The binder, a nanobody, covers a strand-rich face of its target, a beta-glucosidase from Rhizopus oryzae (the sequence may be a single domain of it). Enzymes of this family release glucose from sugar chains. The covered surface is mostly basic, with lysines and an arginine around a few isoleucines, a histidine and a serine, and some of its backbone is open to hydrogen bonds. Acidic, greasy and small polar side chains could therefore all find partners here.

Nothing below is measured in a lab: the structures are computed, and each effect is called from how a structure prediction model rates the interface.

Target sequence: MGYKWFDHKNITPQYEFGYGLSYTSFKYDNLKVNAKRDGKSSKVTATVSVKNSGSVDGAEIVQAYLTFPDNAGEPPKLLRGFEKVFIKKGKCETVKFTLGSTELSIWDTESASWVVPSGKFILHIGASSRDIKKSASFSL
Starting binder sequence: QVQLVESGGGLVRTGGSLRLSCAASGSLSSNVETKWYRQAPGLQREWIATIIDDDSPDYASSVEGRFTGSRENEETVYLYLNNLEPEDTAVYYCEVYDFNTDRTYWGQGTQVTVSS

Co-folded model of the target and the binder:
Amino acid sequence: MGYKWFDHKNITPQYEFGYGLSYTSFKYDNLKVNAKRDGKSSKVTATVSVKNSGSVDGAEIVQAYLTFPDNAGEPPKLLRGFEKVFIKKGKCETVKFTLGSTELSIWDTESASWVVPSGKFILHIGASSRDIKKSASFSL
Amino acid sequence: QVQLVESGGGLVRTGGSLRLSCAASGSLSSNVETKWYRQAPGLQREWIATIIDDDSPDYASSVEGRFTGSRENEETVYLYLNNLEPEDTAVYYCEVYDFNTDRTYWGQGTQVTVSS
């Protein structure tokens, strides 16, 4: 009985907690953002490549944050999506985010409504709000 | 502590060019936003350019087509000022926001003076 026996026997329980936290390393690259406003609806699609550059298989919770136009820094980033991906050692996966009007809206106290603001947004992709790996701007 | 230093300003004639530099004295994270501003005497500070990662820079309409920003690395960004006009006379500042530490840094500015 050794560590190999645990690795093979209970791979499913490893998804429950701590999975992707400290077991392997991931590199993010090739963030591409396409943003469109079509009439009253808005849609943003983004793809990012995530490579397991570490020594073991593992999962990464890939998170998407937005900085909204005219943000005076409060809050500077708002979580708007996440995807959990399992990536074998040395392999790369493409992660896709789709943000619709709901994800692109903020509560506007002046008009008492949800509004998709016009202007420049910043999409941040990372492992946490304090571990952003790639950022790209887009306009709506 | 990170300190920002702008440099490359000076006196130049109308139609001339300068290259401004914004350089950090310490380590920044791998993901930062650099903005350039300028302020002429008695006027409000004007945003002129934003540079994020490898994205194409964004520019104010007043300088688009004449100014070009580029990032050398996380700690150093350039702003190329071309076809300068007297209206471009100002102190130029850089601001760096580090997305991972939520820290904002400012430089002390560099003077650009464009003579007729």

Numbering runs sequentially along each chain and follows no antibody scheme. In the starting model, the binder's first loop places Asn31 on the target's Ile132 and Ser135. In its second loop, Ile52 rests on Ile122 and Ser135, while Asp58 pairs with Lys120. In its third loop, Phe99 and Asn100 cover the middle of the site and Asp102 forms a salt bridge with Lys77. This binder is the first parent. Each candidate carries one substitution and replaces the parent only if it is predicted to bind better.

## Candidate 1: F99Y

Phe99 of the binder lies against the target's Ile122, His124 and Ser135, and its backbone hydrogen-bonds to Lys77. The substitution keeps the aromatic ring and adds a hydroxyl.

The complex formed by the target and the binder bearing F99Y is likely looser than with the parent, which stays in place. The model does not settle on a pose for Tyr99, so no new contacts can be read. A plausible reason is that the added polar group suits this partly greasy contact less well than a plain ring.

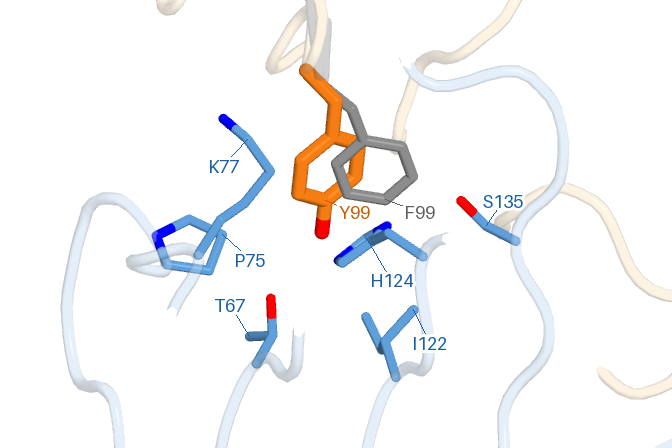
F99Y in close-up, with the old side chain in gray, the new one in orange and target residues including Lys77, Ile122, His124 and Ser135 in blue. Only one of the repeated predictions is pictured each time, with dashes for its possible hydrogen bonds; only those that persist from model to model count as bonds in the text.

## Candidate 2: E33F

Glu33, in the binder's first loop, makes only a glancing contact with the target's Ile122. The substitution trades a negative charge for a large aromatic ring.

Swapped into the parent, the E33F change is predicted to impair binding to the target severely, so the parent is kept. No trustworthy pose emerges for Phe33. So slight a contact cannot explain so large a loss. Removing an acid that faces a basic surface may contribute, as may the added bulk.

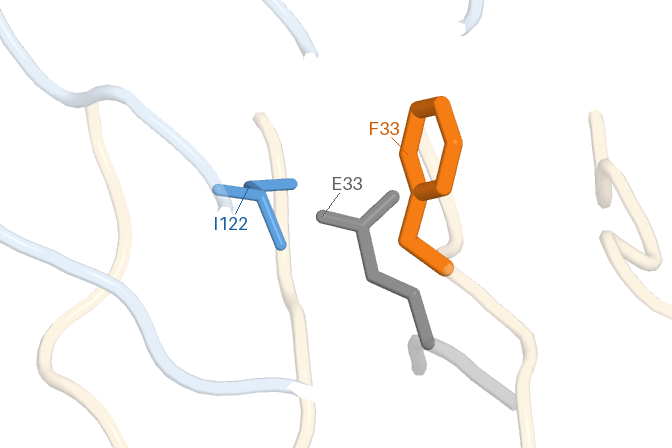
E33F in close-up, beside the target's Ile122.

## Candidate 3: N31S

Asn31 of the binder sits on the target's Ile132 and hydrogen-bonds to Ser135. Serine is shorter but still polar.

On this binder, N31S is predicted to bind the target more tightly, and it becomes the new parent. Ser31 keeps both of the old contacts. Nearby, the binder's Ser30 gains a hydrogen bond to the backbone of Ile132, Ile52 shifts from Ser135 to Ser137, and Phe99 loses its contact with Ser135. Because position 31 itself touches the same residues as before, the gain may come partly from the new bond at Ser30.

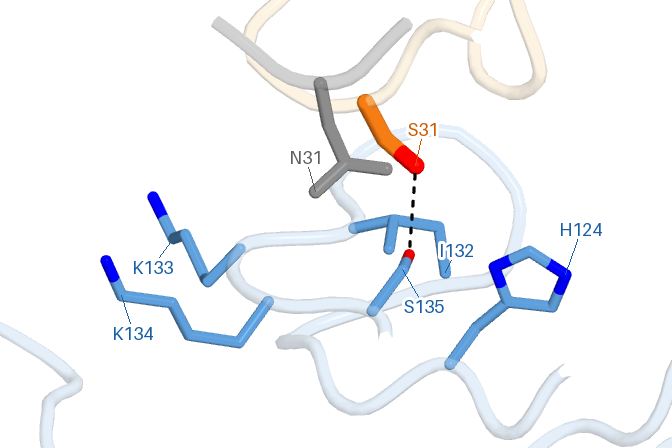
N31S in close-up, with the target's Ile132, Lys133, Lys134 and Ser135 among the residues drawn.

## Candidate 4: D102E

Asp102, in the binder's third loop, forms a salt bridge with the target's Lys77. Glutamate carries the same charge on a longer side chain.

In this binder, D102E is not predicted to alter binding, and the parent remains. Glu102 holds the salt bridge to Lys77 and adds one to Arg130. The extra pairing brings no predicted benefit, perhaps because charged groups give up contact with water when they pair.

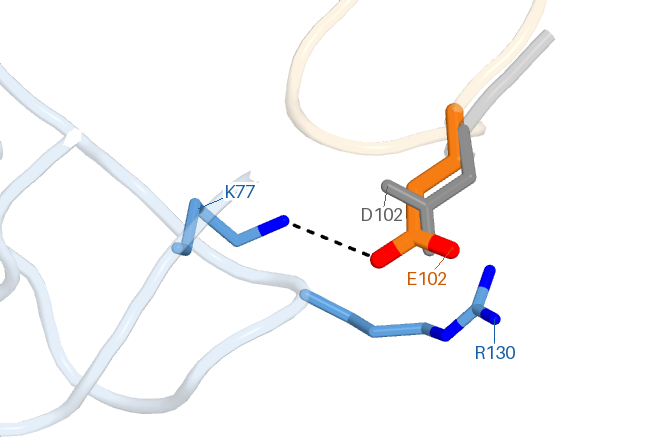
D102E in close-up, with the target's Lys77 and Arg130.

## Candidate 5: K35R

Lys35 of the binder forms a salt bridge with the target's Asp70, one of the few acids within reach. The substitution swaps one positively charged side chain for another.

Against the target, the K35R variant is expected to perform on par with the parent, which is retained. Arg35 makes the same salt bridge to Asp70. Like charge for like charge probably explains the lack of change.

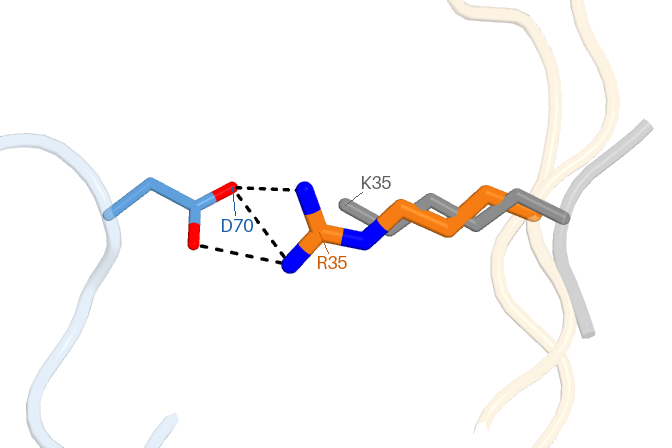
K35R in close-up, with the target's Asp70.

## Candidate 6: D53A

Asp53, in the binder's second loop, comes only lightly near the target's Lys134 and Ser135. Alanine removes its charge and most of its side chain.

The complex formed by the target and the binder bearing D53A is likely no different from the one with the parent, so the parent stands. Ala53 still grazes Ser135 but no longer reaches Lys134. With so little contact to begin with, there is probably little to lose.

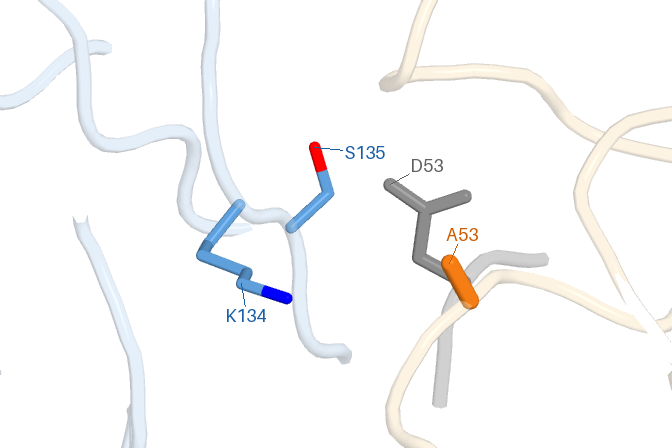
D53A in close-up, with the target's Lys134 and Ser135.

## Candidate 7: N100M

Asn100, in the binder's third loop, lies on the target's Arg130, Asp131 and Ile132, and its side chain hydrogen-bonds to the backbone of Asp131 and Ile132. Methionine is longer and greasy.

Swapped into the parent, the N100M change is predicted to impair binding to the target severely, and the parent is kept. The model offers no reliable pose for Met100. Methionine's side chain cannot make ordinary hydrogen bonds like asparagine's, so the loss of those two bonds is a likely cause.

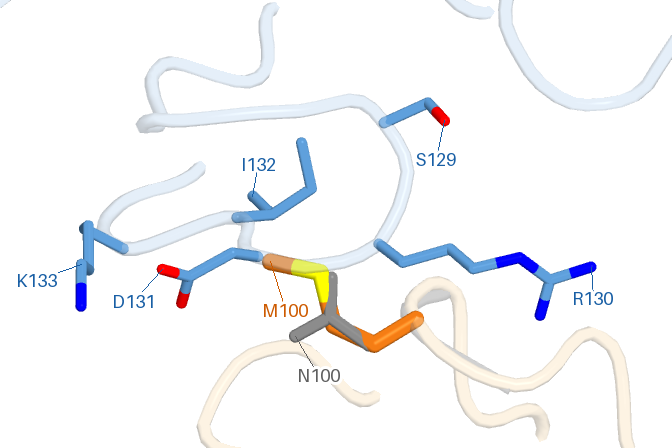
N100M in close-up, laid onto the parent's pose, with the target's Arg130, Asp131 and Ile132 among the residues drawn.

## Candidate 8: D53Q

This candidate returns to Asp53, which still has only light contact with the target's Lys134 and Ser135. Glutamine is longer, polar and uncharged.

On this binder, D53Q is predicted to bind the target just as the parent does, so nothing is carried forward. Yet the contacts do change. Gln53 lies on Lys134 and hydrogen-bonds to the backbone of Ser135, while the binder's Asp55 reaches Ala136 and the backbone of Ser137. In exchange, Ile52 loses Ser137 and Phe99 loses Ile122. These gains and losses may roughly cancel.

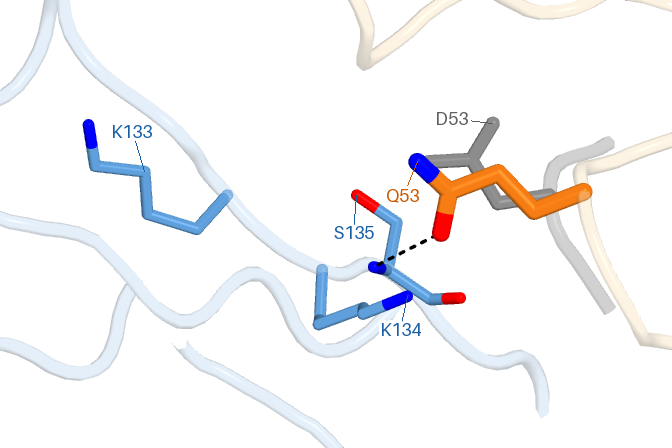
D53Q in close-up, with the target's Lys133, Lys134 and Ser135.

## Candidate 9: D102F

Asp102 of the binder still holds its salt bridge with the target's Lys77. Phenylalanine replaces the charge with an aromatic ring.

In this binder, D102F is not predicted to alter binding, and the parent remains. Phe102 gives up the salt bridge and rests on Glu74 and Arg130 instead. Elsewhere, Ile52 moves from Ser137 to Ser135, and Asp58 packs less closely against Lys120. The new surface contact may make up for the lost charge pair.

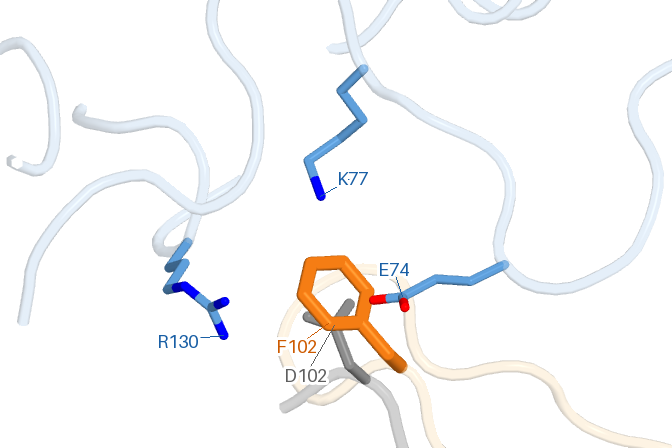
D102F in close-up, with the target's Glu74, Lys77 and Arg130.

## Candidate 10: D55E

Asp55, in the binder's second loop, has no lasting contact with the target in the parent. Glutamate keeps the charge and is one carbon longer.

Against the target, the D55E variant is predicted to perform far better than the parent, and it becomes the new parent. Glu55 now lies on Ala136 and Ser137, and it hydrogen-bonds to both the backbone and the side chain of Ser137. Asp53 also gains a hydrogen bond to the backbone of Ser135. There are small costs: Ile52 trades Ser137 for Ser135, Asp58 packs less closely on Lys120, and the binder's own Asp54 and Asp29 come near each other. The extra length probably lets the acid reach partners that aspartate misses.

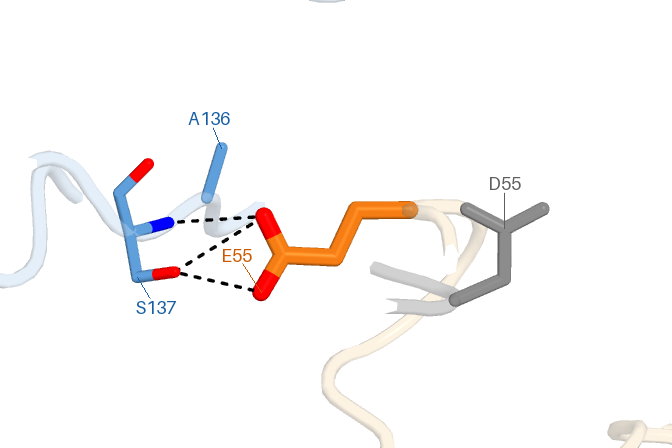
D55E in close-up, with the target's Ala136 and Ser137.

## Candidate 11: N100S

In the new parent, Asn100 of the binder touches the target's Arg130, Asp131 and Ile132. Its side chain hydrogen-bonds to the backbone of Asp131 and Ile132, and its own backbone bonds to Arg130. Serine is smaller but still polar.

The complex formed by the target and the binder bearing N100S is likely tighter than with the parent, so this candidate becomes the parent. Ser100 keeps the bond to the backbone of Ile132 and the backbone bond to Arg130, but loses its contacts with Asp131. Meanwhile Phe99 reaches Ile132 and Ser31 reaches Lys134. A smaller side chain may let these neighbors sit closer to the target.

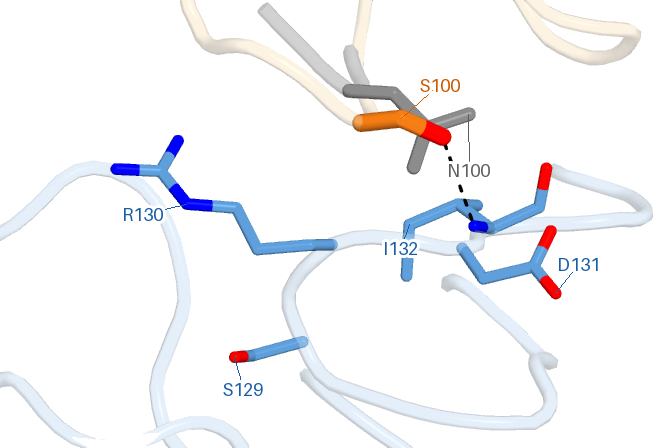
N100S in close-up, with the target's Ser129, Arg130, Asp131 and Ile132.

## Candidate 12: I52L

Ile52, in the binder's second loop, rests on the target's Ile122 and Ser135. Leucine is equally greasy and the same size, but branches differently.

Swapped into the parent, the I52L change is not predicted to alter binding to the target, and the parent is kept. Leu52 leaves Ile122 and lies along Ser135, Ala136 and Ser137. Ser30 also touches Lys133, and Glu33 pairs with Lys120. The similar size and greasiness of the two side chains probably account for the even result.

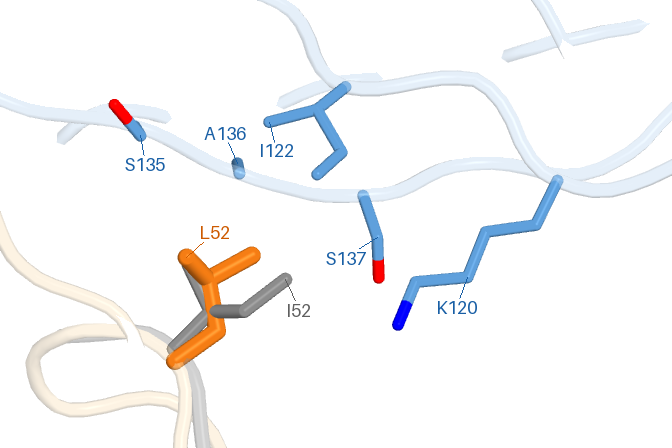
I52L in close-up, with target residues including Ile122, Ser135, Ala136 and Ser137.

## Candidate 13: D53G

Asp53 of the binder is better engaged than in its earlier tests: its side chain now hydrogen-bonds to the backbone of the target's Ser135. Glycine has no side chain to offer.

On this binder, D53G is predicted to bind the target more loosely, so the parent stays. Gly53 makes no stable contact, and the neighboring Asp54 loses its salt bridge with Lys134. Losing both polar links is a likely reason.

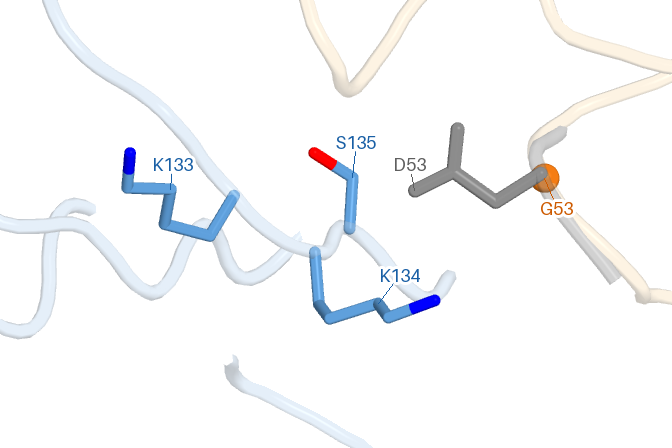
D53G in close-up, with the target's Lys133, Lys134 and Ser135.

## Candidate 14: S100W

Ser100 of the binder lies on the target's Arg130, bonds to it through its backbone, and hydrogen-bonds through its side chain to the backbone of Ile132. Tryptophan is the largest side chain available.

In this binder, S100W is predicted to reduce binding greatly, and the parent is kept. No dependable pose is found for Trp100. The likely trouble is bulk where a small side chain sits close to the target.

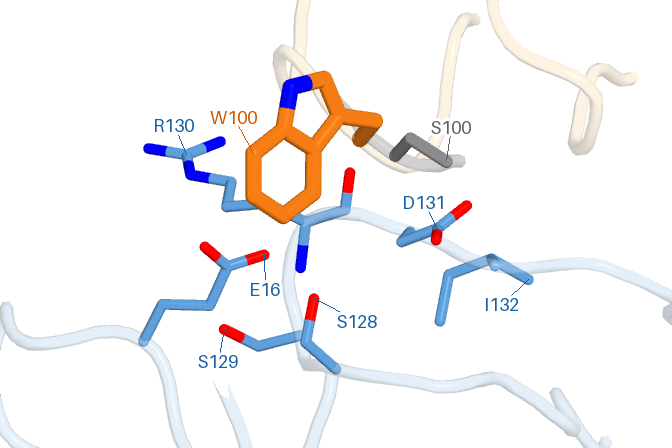
S100W in close-up, laid onto the parent's pose, with the target's Arg130, Asp131 and Ile132 among the residues drawn.

## Candidate 15: S31G

Ser31 of the binder touches the target's Ile132, Lys133 and Lys134, and hydrogen-bonds to both the backbone and the side chain of Ser135. Glycine removes the hydroxyl.

Against the target, the S31G variant is expected to perform worse than the parent, which stands. Gly31 only brushes Ile132 and Lys133, although Ser30 picks up a contact with Lys133. Without a side chain, position 31 cannot keep its bonds to Ser135, which probably explains the loss.

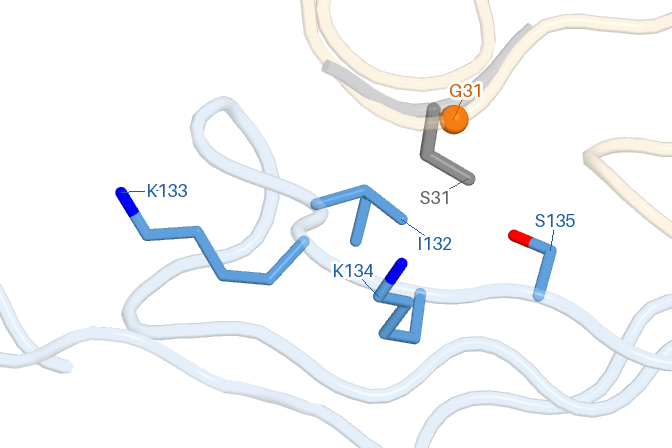
S31G in close-up, with the target's Ile132, Lys133, Lys134 and Ser135.

## The best design

The best design overall is the parent left standing, which carries N31S, D55E and N100S. It is predicted to bind far more tightly than the starting binder.

Final binder sequence: QVQLVESGGGLVRTGGSLRLSCAASGSLSSSVETKWYRQAPGLQREWIATIIDDESPDYASSVEGRFTGSRENEETVYLYLNNLEPEDTAVYYCEVYDFSTDRTYWGQGTQVTVSS

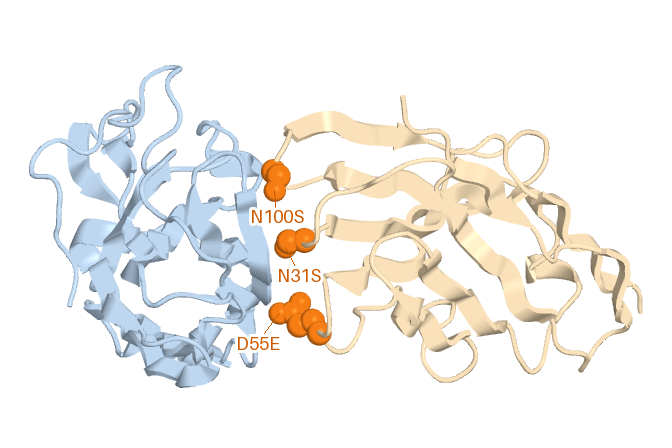
The whole final complex, with the target in pale blue, the binder in pale orange and the side chains that differ from the start as orange spheres.

## What this target wants from a binder

The predictions favor small polar side chains at positions 31 and 100 of the binder. Serine is preferred to asparagine at both. Glycine at 31 gives up the bonds to Ser135, and bulky methionine or tryptophan at 100 is strongly disfavored.

Position 55 favors an acid long enough to reach Ser137, and glutamate there brings the largest predicted gain. Position 53 is more forgiving: alanine and glutamine match aspartate in an earlier parent, but glycine costs binding in a later one, where aspartate is bonded to Ser135. Since the parent changed in between, the comparison is not exact.

Position 99 favors phenylalanine over tyrosine, and position 52 accepts either isoleucine or leucine. Glutamate at 33 is best left alone, at least in preference to phenylalanine, though the contacts do not show why. Position 35 needs a positive charge to keep its pairing with Asp70, and lysine and arginine serve equally. Position 102 tolerates aspartate, glutamate and phenylalanine, so its salt bridge with Lys77 does not look essential. Asp54 and Asp58 pair with Lys134 and Lys120, but neither is tested directly.

Overall, the predictions favor acids that reach the target's basic rim and small polar groups that bond to its backbone. They warn against bulk where the two surfaces sit close, and against glycine where a side chain already holds a bond.